User: How can a binder grip a protein surface that mixes water-avoiding side chains with charged ones? The target is Hfq, an RNA-binding protein from an unclassified Acidobacteriota bacterium, and the binder is a nanobody, numbered sequentially.

Target: MNEARPKNPNERPAEAVQDDFLNRLRREQTPVTVLLTDGSRLAGRVKSFDRFSILLESQGQEQLLFKHAIASIAPSPTKAT

Starting nanobody: QVQLQESGGGLVQAGGSLRLSCAASGSIYKISAGGWYRQAPGKQRELVAAIVFTGATHYANSVKGRFTISRDNAANTVYLQMNSLKPEDTAVYYCNVEDRRSPDGREDYWGQGTQVTVSS

Structure prediction before any mutation:
Amino acid sequence: MNEARPKNPNERPAEAVQDDFLNRLRREQTPVTVLLTDGSRLAGRVKSFDRFSILLESQGQEQLLFKHAIASIAPSPTKAT
Amino acid sequence: QVQLQESGGGLVQAGGSLRLSCAASGSIYKISAGGWYRQAPGKQRELVAAIVFTGATHYANSVKGRFTISRDNAANTVYLQMNSLKPEDTAVYYCNVEDRRSPDGREDYWGQGTQVTVSS
């Protein structure tokens, strides 16, 4: 039985690794590729995020993505040498 | 220190309505996101509705068209209006509030849970 309780605000949650990853993408303005659950792909940079959503920016255009619609987000591949 | 007070739960007949409230008090800076989860006995907790920092909303398919999440930033309160309730909506409902003080910092707060029981 899963009886999860709300976490103490002074305690680092298990999701801290996910937040660290997204914060790093945002701070460094890393180009990312977002794979949506419908199979489509979006390219851009993470402008902001919260618990449920990611604001993706590409060429001055913003798109709000709900995390439930995202299959993955990762740095875009760099050119092969 | 932030505290969440949930209210509005209880017993209601099928087809009825309830409005849940989740009021944040204490040293809250800025609510960036709010959400409602529910957990029925023997089931995993599921996200029911979310309102994100832009004001956009998301709903679980099972409640879409019947439930509405909203936020009153002046009152630091997140609401869930539940219409056309069904027995399968019976669960403990938990609110979640994110207080985002900086781009790199966030604090999550959870309510204690409020029981919603829908009788057939």
């Amino acid at each position: 039985m899963n009886e999860a309780r709300p976490k103490n605000p002074n305690e680092r949650p298990a999701e801290a690794v996910q937040d660290d990853f997204l914060n790093r993408l945002r701070r460094e303005q890393t180009p990312v590729t977002v794979l949506l659950t419908d199979g489509s792909r979006l390219a851009g940079r993470v402008k902001s995020f919260d618990r449920f959503s990611i604001l993706l920016e590409s060429q001055g255009q913003e798109q709000l993505l709900f995390k439930h619609a995202i299959a993955s987000i990762a740095p875009s591949p760099t050119k092969a040498t | 220190q932030v505290q969440l007070q949930e209210s509005g739960g209880g017993l209601v007949q099928a087809g009825g309505s309830l409005r849940l409230s989740c009021a944040a008090s204490g040293s809250i800076y800025k609510i960036s996101a709010g959400g409602w989860y529910r957990q029925a006995p023997g089931k995993q907790r599921e996200l029911v509705a979310a309102i994100v920092f832009t004001g956009a909303t998301h709903y679980a398919n099972s409640v879409k068209g019947r439930f509405t999440i909203s936020r009153d930033n002046a009152a630091n309160t997140v609401y869930l209006q539940m219409n056309s309730l069904k027995p399968e909506d019976t669960a403990v409902y938990y609110c979640n509030v994110e207080d985002r003080r900086s781009p790199d910092g966030r604090e999550d707060y959870w309510g204690q849970g409020t029981q919603v029981t829908v009788s057939s």

Model: It has to cover nonpolar groups while leaving charges with partners or water. All structures and binding outcomes here are computed and would need experimental testing.

User: The starting nanobody has no reliable pose. Does changing its glycine 105 to tyrosine, in CDR3, retain, exceed or fall short of its binding?

Model: Predicted binding exceeds it, making this the working design. Tyr105 makes no lasting target contact, so contacts don't explain the gain.

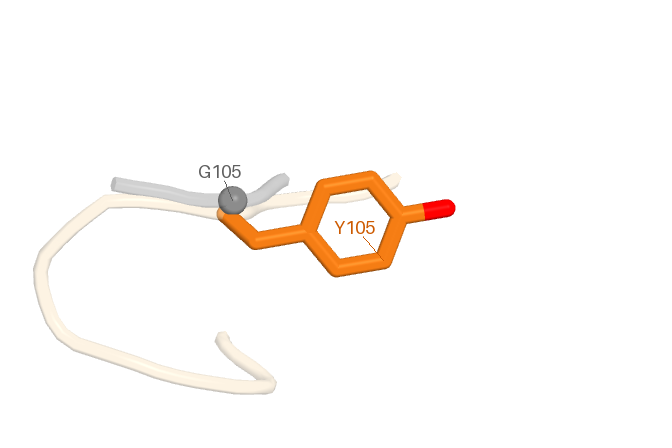
Glycine 105 to tyrosine, with old in gray, new in orange and target residues, absent here, in blue. Only one of the repeated predictions is pictured each time, with dashes for its possible hydrogen bonds; the text counts only contacts that most of the models share.

User: CDR3's Asn96 hydrogen-bonds to and lies against target Arg51. Would binding suffer with asparagine 96 to aspartate?

Model: Yes, predicted binding suffers greatly, and no dependable pose remains. Despite aspartate's complementary charge, this spot may need a neutral amide.

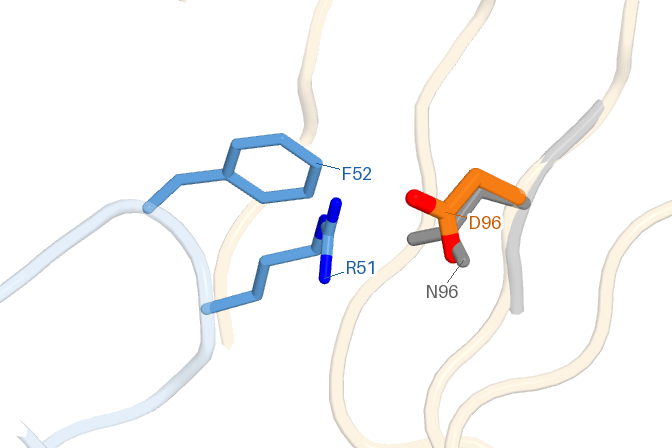
Asparagine 96 to aspartate, overlaid on the earlier pose beside target Arg51 and Phe52.

User: CDR3's Pro103 grazes target Asn23 and Arg26. Is proline 103 to isoleucine affinity-enhancing, affinity-reducing or neutral?

Model: Affinity-reducing, as modelled. Isoleucine rests against target Arg26, and binder Arg106 leaves the like-charged target Arg51, but losing proline's stiffness may outweigh both.

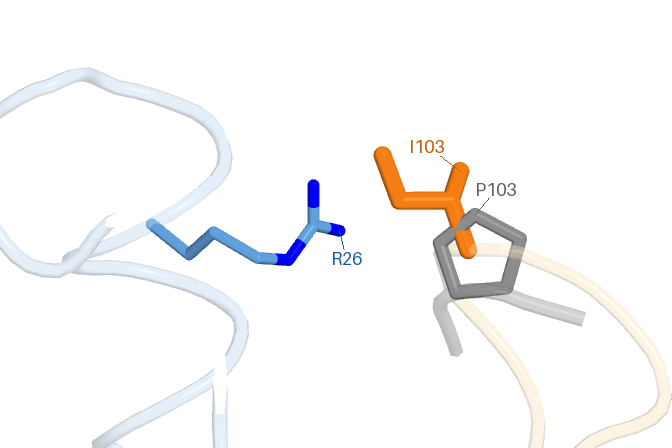
Proline 103 to isoleucine, with target Arg26.

User: Predict the combined outcome of glycine 35 to tyrosine in CDR1, with alanine 50 to isoleucine and valine 52 to asparagine in CDR2. All three original residues touch target Phe52, glycine only lightly; valine also meets target Asp50, Ser53, Leu64 and Phe66.

Model: Complex formation is predicted to be strongly disfavoured, with no reliable pose. Crowding around target Phe52 is plausible, though no single substitution can be blamed.

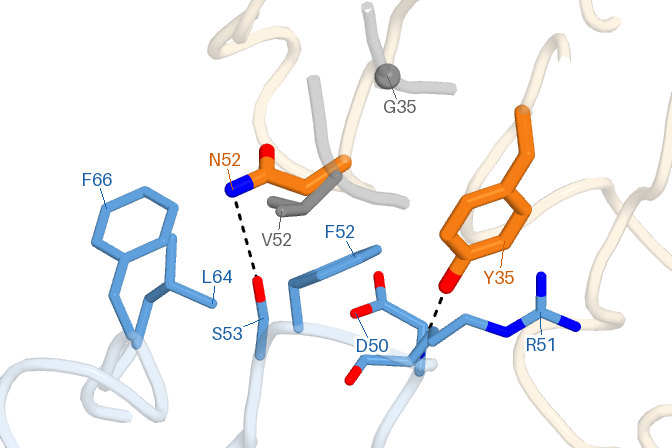
Valine 52 to asparagine and glycine 35 to tyrosine, around target Arg51, Phe52 and Phe66.

User: CDR3's Arg100 hydrogen-bonds to target Phe49's backbone. How does arginine 100 to valine compare with the working design?

Model: Predicted binding falls far short. The pose becomes uncertain, perhaps because valine's side chain cannot donate that bond.

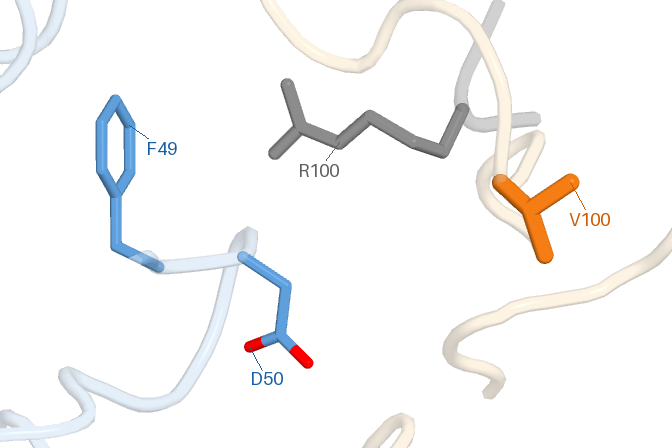
Arginine 100 to valine, overlaid on the earlier pose beside target Phe49 and Asp50.

User: CDR1's Lys30 has no persistent target contact. Would lysine 30 to serine hurt binding?

Model: Yes, predicted binding weakens. Serine also lacks a partner, suggesting an indirect effect. Binder His58 loses its hydrogen bond to target His68, while binder Arg106 abandons target Asp19 and replaces binder Arg100 at target Phe49's backbone.

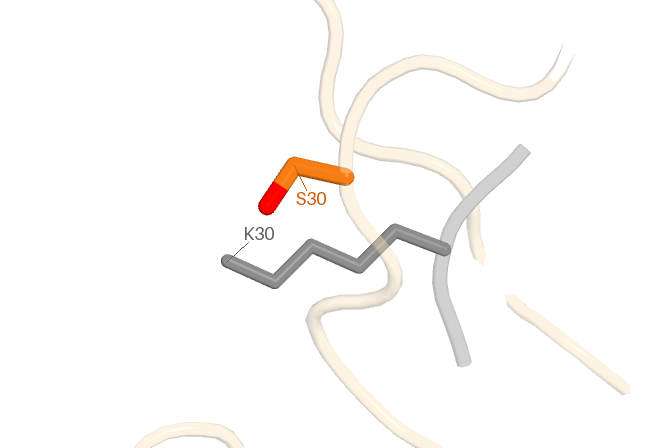
Lysine 30 to serine, with no target residue nearby.

User: CDR2's Ile51 brushes target Phe52. Classify isoleucine 51 to tryptophan.

Model: Strongly affinity-reducing, by prediction. No convincing pose emerges; the bulky ring may distort the loop.

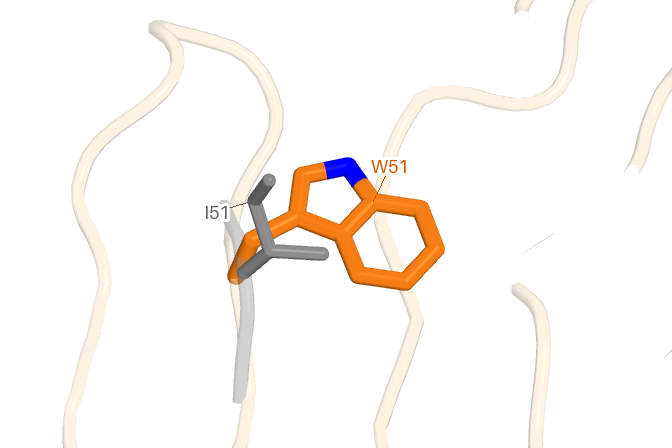
Isoleucine 51 to tryptophan, overlaid on the earlier pose with no target residue nearby.

User: CDR2's His58 lies against target Phe66 and His68, hydrogen-bonding to the latter. What does histidine 58 to tyrosine do to complex formation?

Model: It is predicted to leave it about the same, so histidine stays. Tyrosine touches both residues without the hydrogen bond, suggesting that ring packing can suffice.

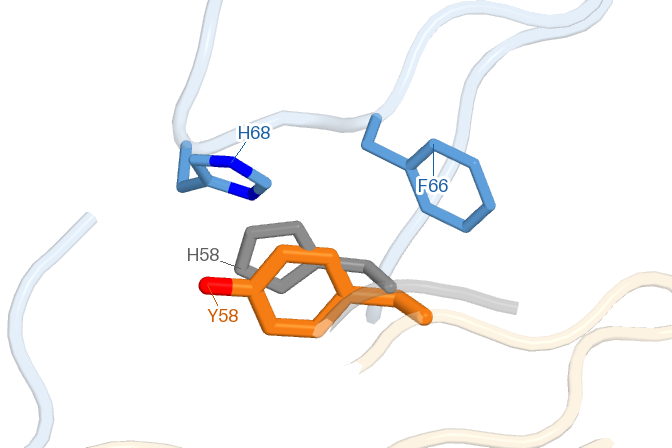
Histidine 58 to tyrosine, with target Phe66 and His68.

User: Binder Ala50 sits against target Phe52. Does alanine 50 to proline match, exceed or trail the working design?

Model: It exceeds it in predicted binding and is carried forward. Proline reaches both target Phe52 and Phe66, probably covering this aromatic patch more fully.

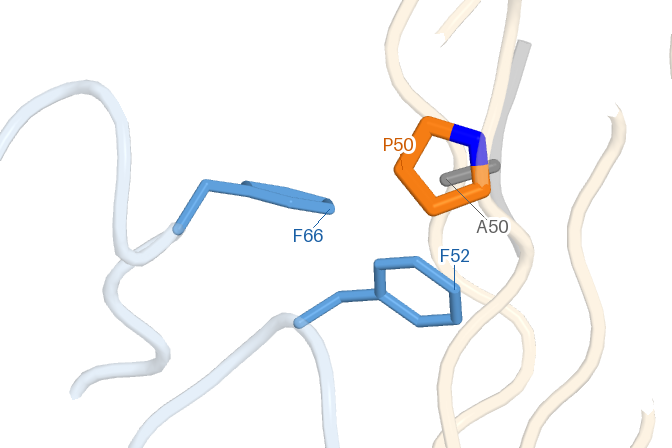
Alanine 50 to proline, with target Phe52 and Phe66.

User: Binder Val52 touches target Asp50, Phe52, Ser53 and Phe66. In CDR3, Arg106 salt-bridges target Asp19 near target Arg51, which pairs with binder Asp108. Would binding suffer with valine 52 to serine, arginine 106 to serine and aspartate 108 to leucine together?

Model: No, predicted binding improves, and all three are kept. The pose shifts: Ser106 and Leu108 form backbone-to-backbone hydrogen bonds with target Val17 and Glu15, respectively. Leucine also lies against target Glu15, Val17 and Arg51, while binder Ser52 makes only glancing contacts. Backbone pairing and reduced charge repulsion may repay the lost salt bridges, but the contributions cannot be separated.

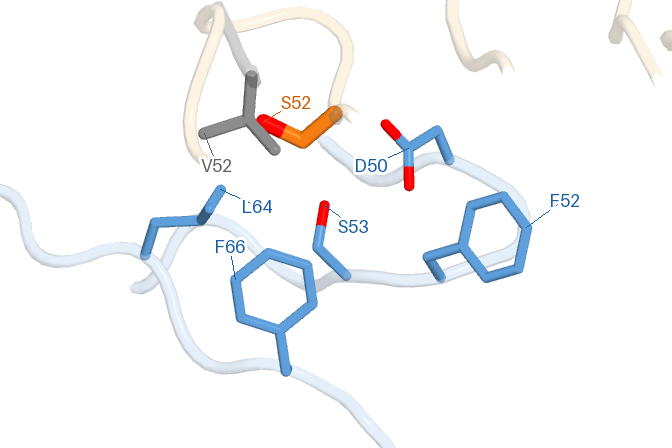
Valine 52 to serine, with target Asp50, Phe52, Ser53, Leu64 and Phe66.

User: CDR1's Gly34 skims target Phe52. How would you classify glycine 34 to alanine?

Model: Affinity-enhancing in the prediction, so it joins the working design. The contact stays marginal and doesn't explain the gain; alanine may steady the backbone.

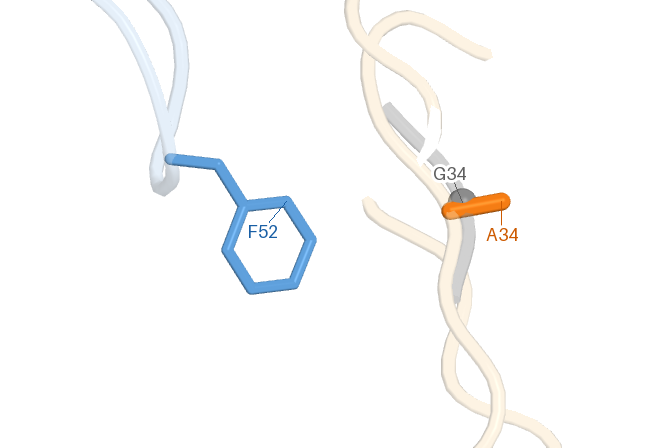
Glycine 34 to alanine, with target Phe52.

User: Binder Pro50 contacts target Phe52 and Phe66. Predict the outcome of proline 50 to arginine.

Model: Complex formation is expected to be heavily disfavoured, without a credible pose. A long, charged side chain probably fits poorly against these rings, where compact alanine and proline are accommodated.

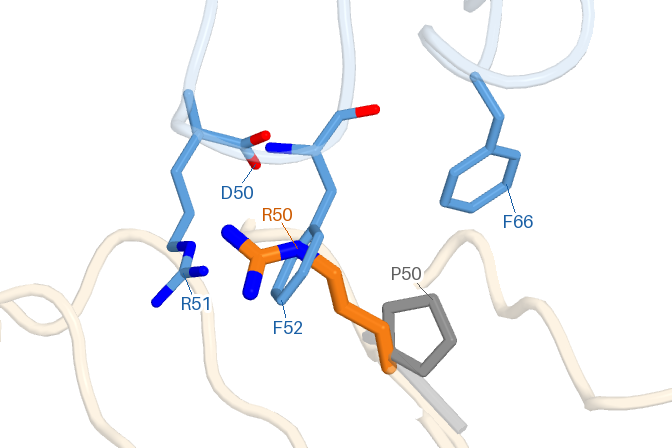
Proline 50 to arginine, overlaid on the earlier pose near target Phe52 and Phe66.

User: CDR2's Phe53 nestles among target Ser48, Phe49, Asp50, Leu55 and Leu64, its backbone hydrogen-bonding to that aspartate. How does phenylalanine 53 to tyrosine compare?

Model: It falls short in predicted binding. Tyrosine keeps the target Asp50 contacts and hydrogen-bonds to target Ser48, but loses the other packing. Its hydroxyl may pull the ring off the nonpolar surface.

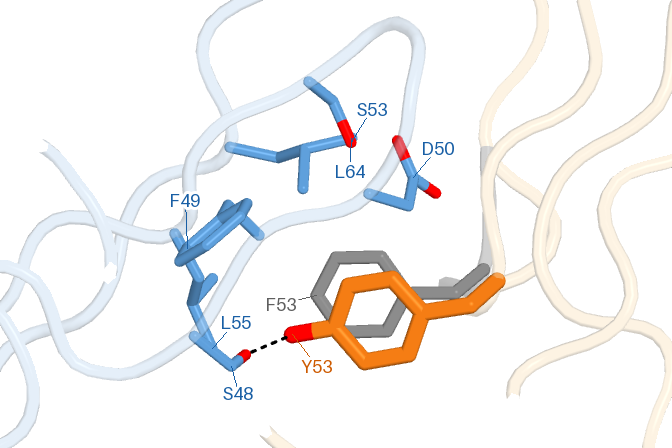
Phenylalanine 53 to tyrosine, with target Ser48, Asp50 and Leu55.

User: Binder Ser52 now rests against target Leu64 and Phe66. Would serine 52 to tyrosine cost binding?

Model: Yes, the predicted loss is large. The variant cannot be placed reliably, probably because the ring lacks room.

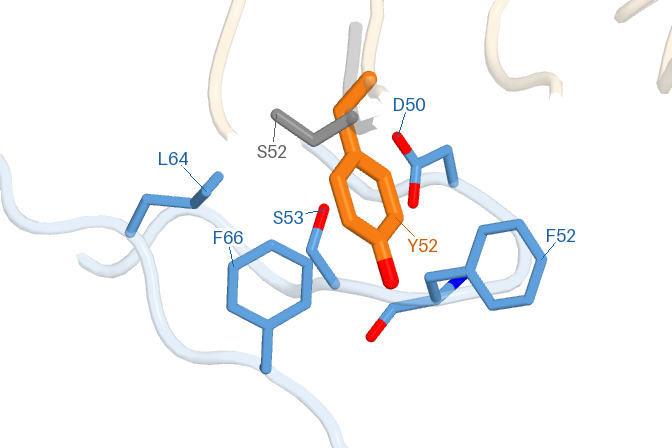
Serine 52 to tyrosine, overlaid on the earlier pose near target Leu64 and Phe66.

User: Classify phenylalanine 53 to threonine, replacing the binder ring that reaches target Leu55 and Leu64.

Model: Affinity-reducing, as computed. Threonine hydrogen-bonds to target Asp50 through both backbone and side chain, which apparently cannot replace the ring's packing.

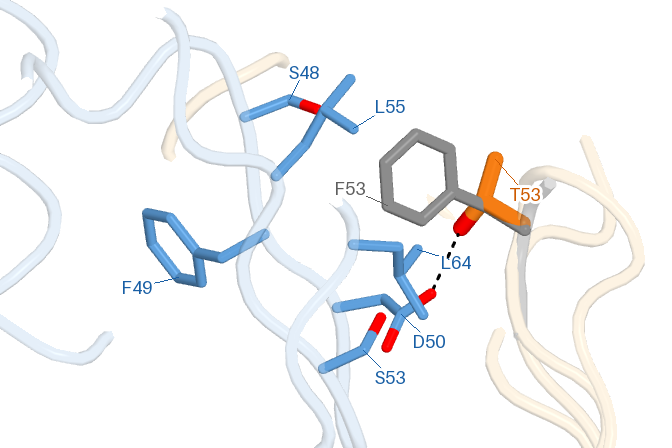
Phenylalanine 53 to threonine, with target Asp50, Leu55 and Leu64.

User: At that same contact, what do you predict for phenylalanine 53 to glycine?

Model: Complex formation is predicted to be sharply disfavoured. Glycine keeps only the backbone bond to target Asp50, likely leaving the patch uncovered and the loop looser.

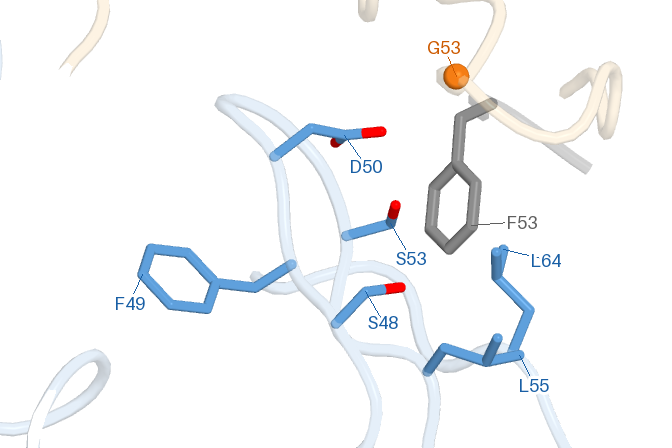
Phenylalanine 53 to glycine, with target Phe49, Asp50 and Leu55.

User: Binder Leu108 pairs backbones with target Glu15 and touches target Val17 and Arg51. Does leucine 108 to tyrosine retain, exceed or fall short of the working design's binding?

Model: It is predicted to fall short. Tyrosine still touches target Arg51 and hydrogen-bonds to target Asp19, but the pose shifts and both backbone bonds to target Glu15 and Val17 disappear. That pairing probably matters more than the new bond.

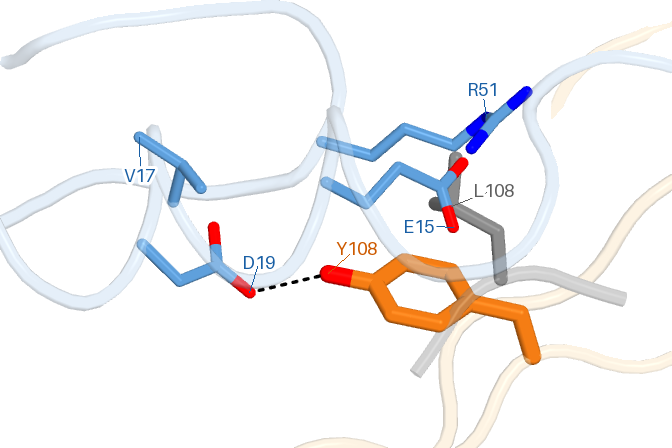
Leucine 108 to tyrosine, with target Glu15, Val17, Asp19 and Arg51.

User: Which design comes out best?

Model: The one carrying Ala34, Pro50, Ser52, Tyr105, Ser106 and Leu108. Its interface is confidently modelled, and its predicted binding far exceeds the starting nanobody's.

Final nanobody: QVQLQESGGGLVQAGGSLRLSCAASGSIYKISAAGWYRQAPGKQRELVAPISFTGATHYANSVKGRFTISRDNAANTVYLQMNSLKPEDTAVYYCNVEDRRSPDYSELYWGQGTQVTVSS

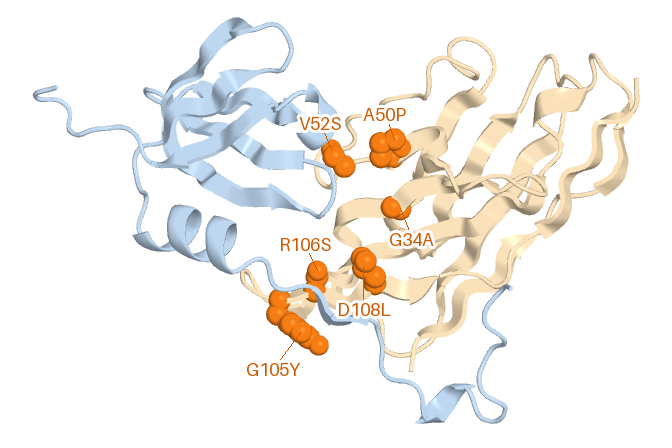
The final complex, with the target pale blue, the binder pale orange and substituted side chains as orange spheres.

User: What does this target want from a binder?

Model: The predictions favour a CDR2 fitted closely to target Phe52, Leu55, Leu64 and Phe66. On the binder, that means compact residues at 50 and 52, phenylalanine at 53, and histidine or tyrosine at 58. In CDR1, they prefer Lys30 and Ala34, for reasons that seem indirect.

In CDR3, they favour neutral Asn96 against target Arg51, Arg100 reaching target Phe49's backbone, and proline at 103. Binder Asp104 salt-bridges target Arg26 and Arg27, though no variant tests it. Binder Tyr105 ends up against target Ala16, while small Ser106 and aliphatic Leu108 pair with the target's backbone on either side of that alanine.

The predictions argue against bulky side chains at binder positions 50 to 52, and against trading broad packing or backbone pairing for a single side-chain hydrogen bond.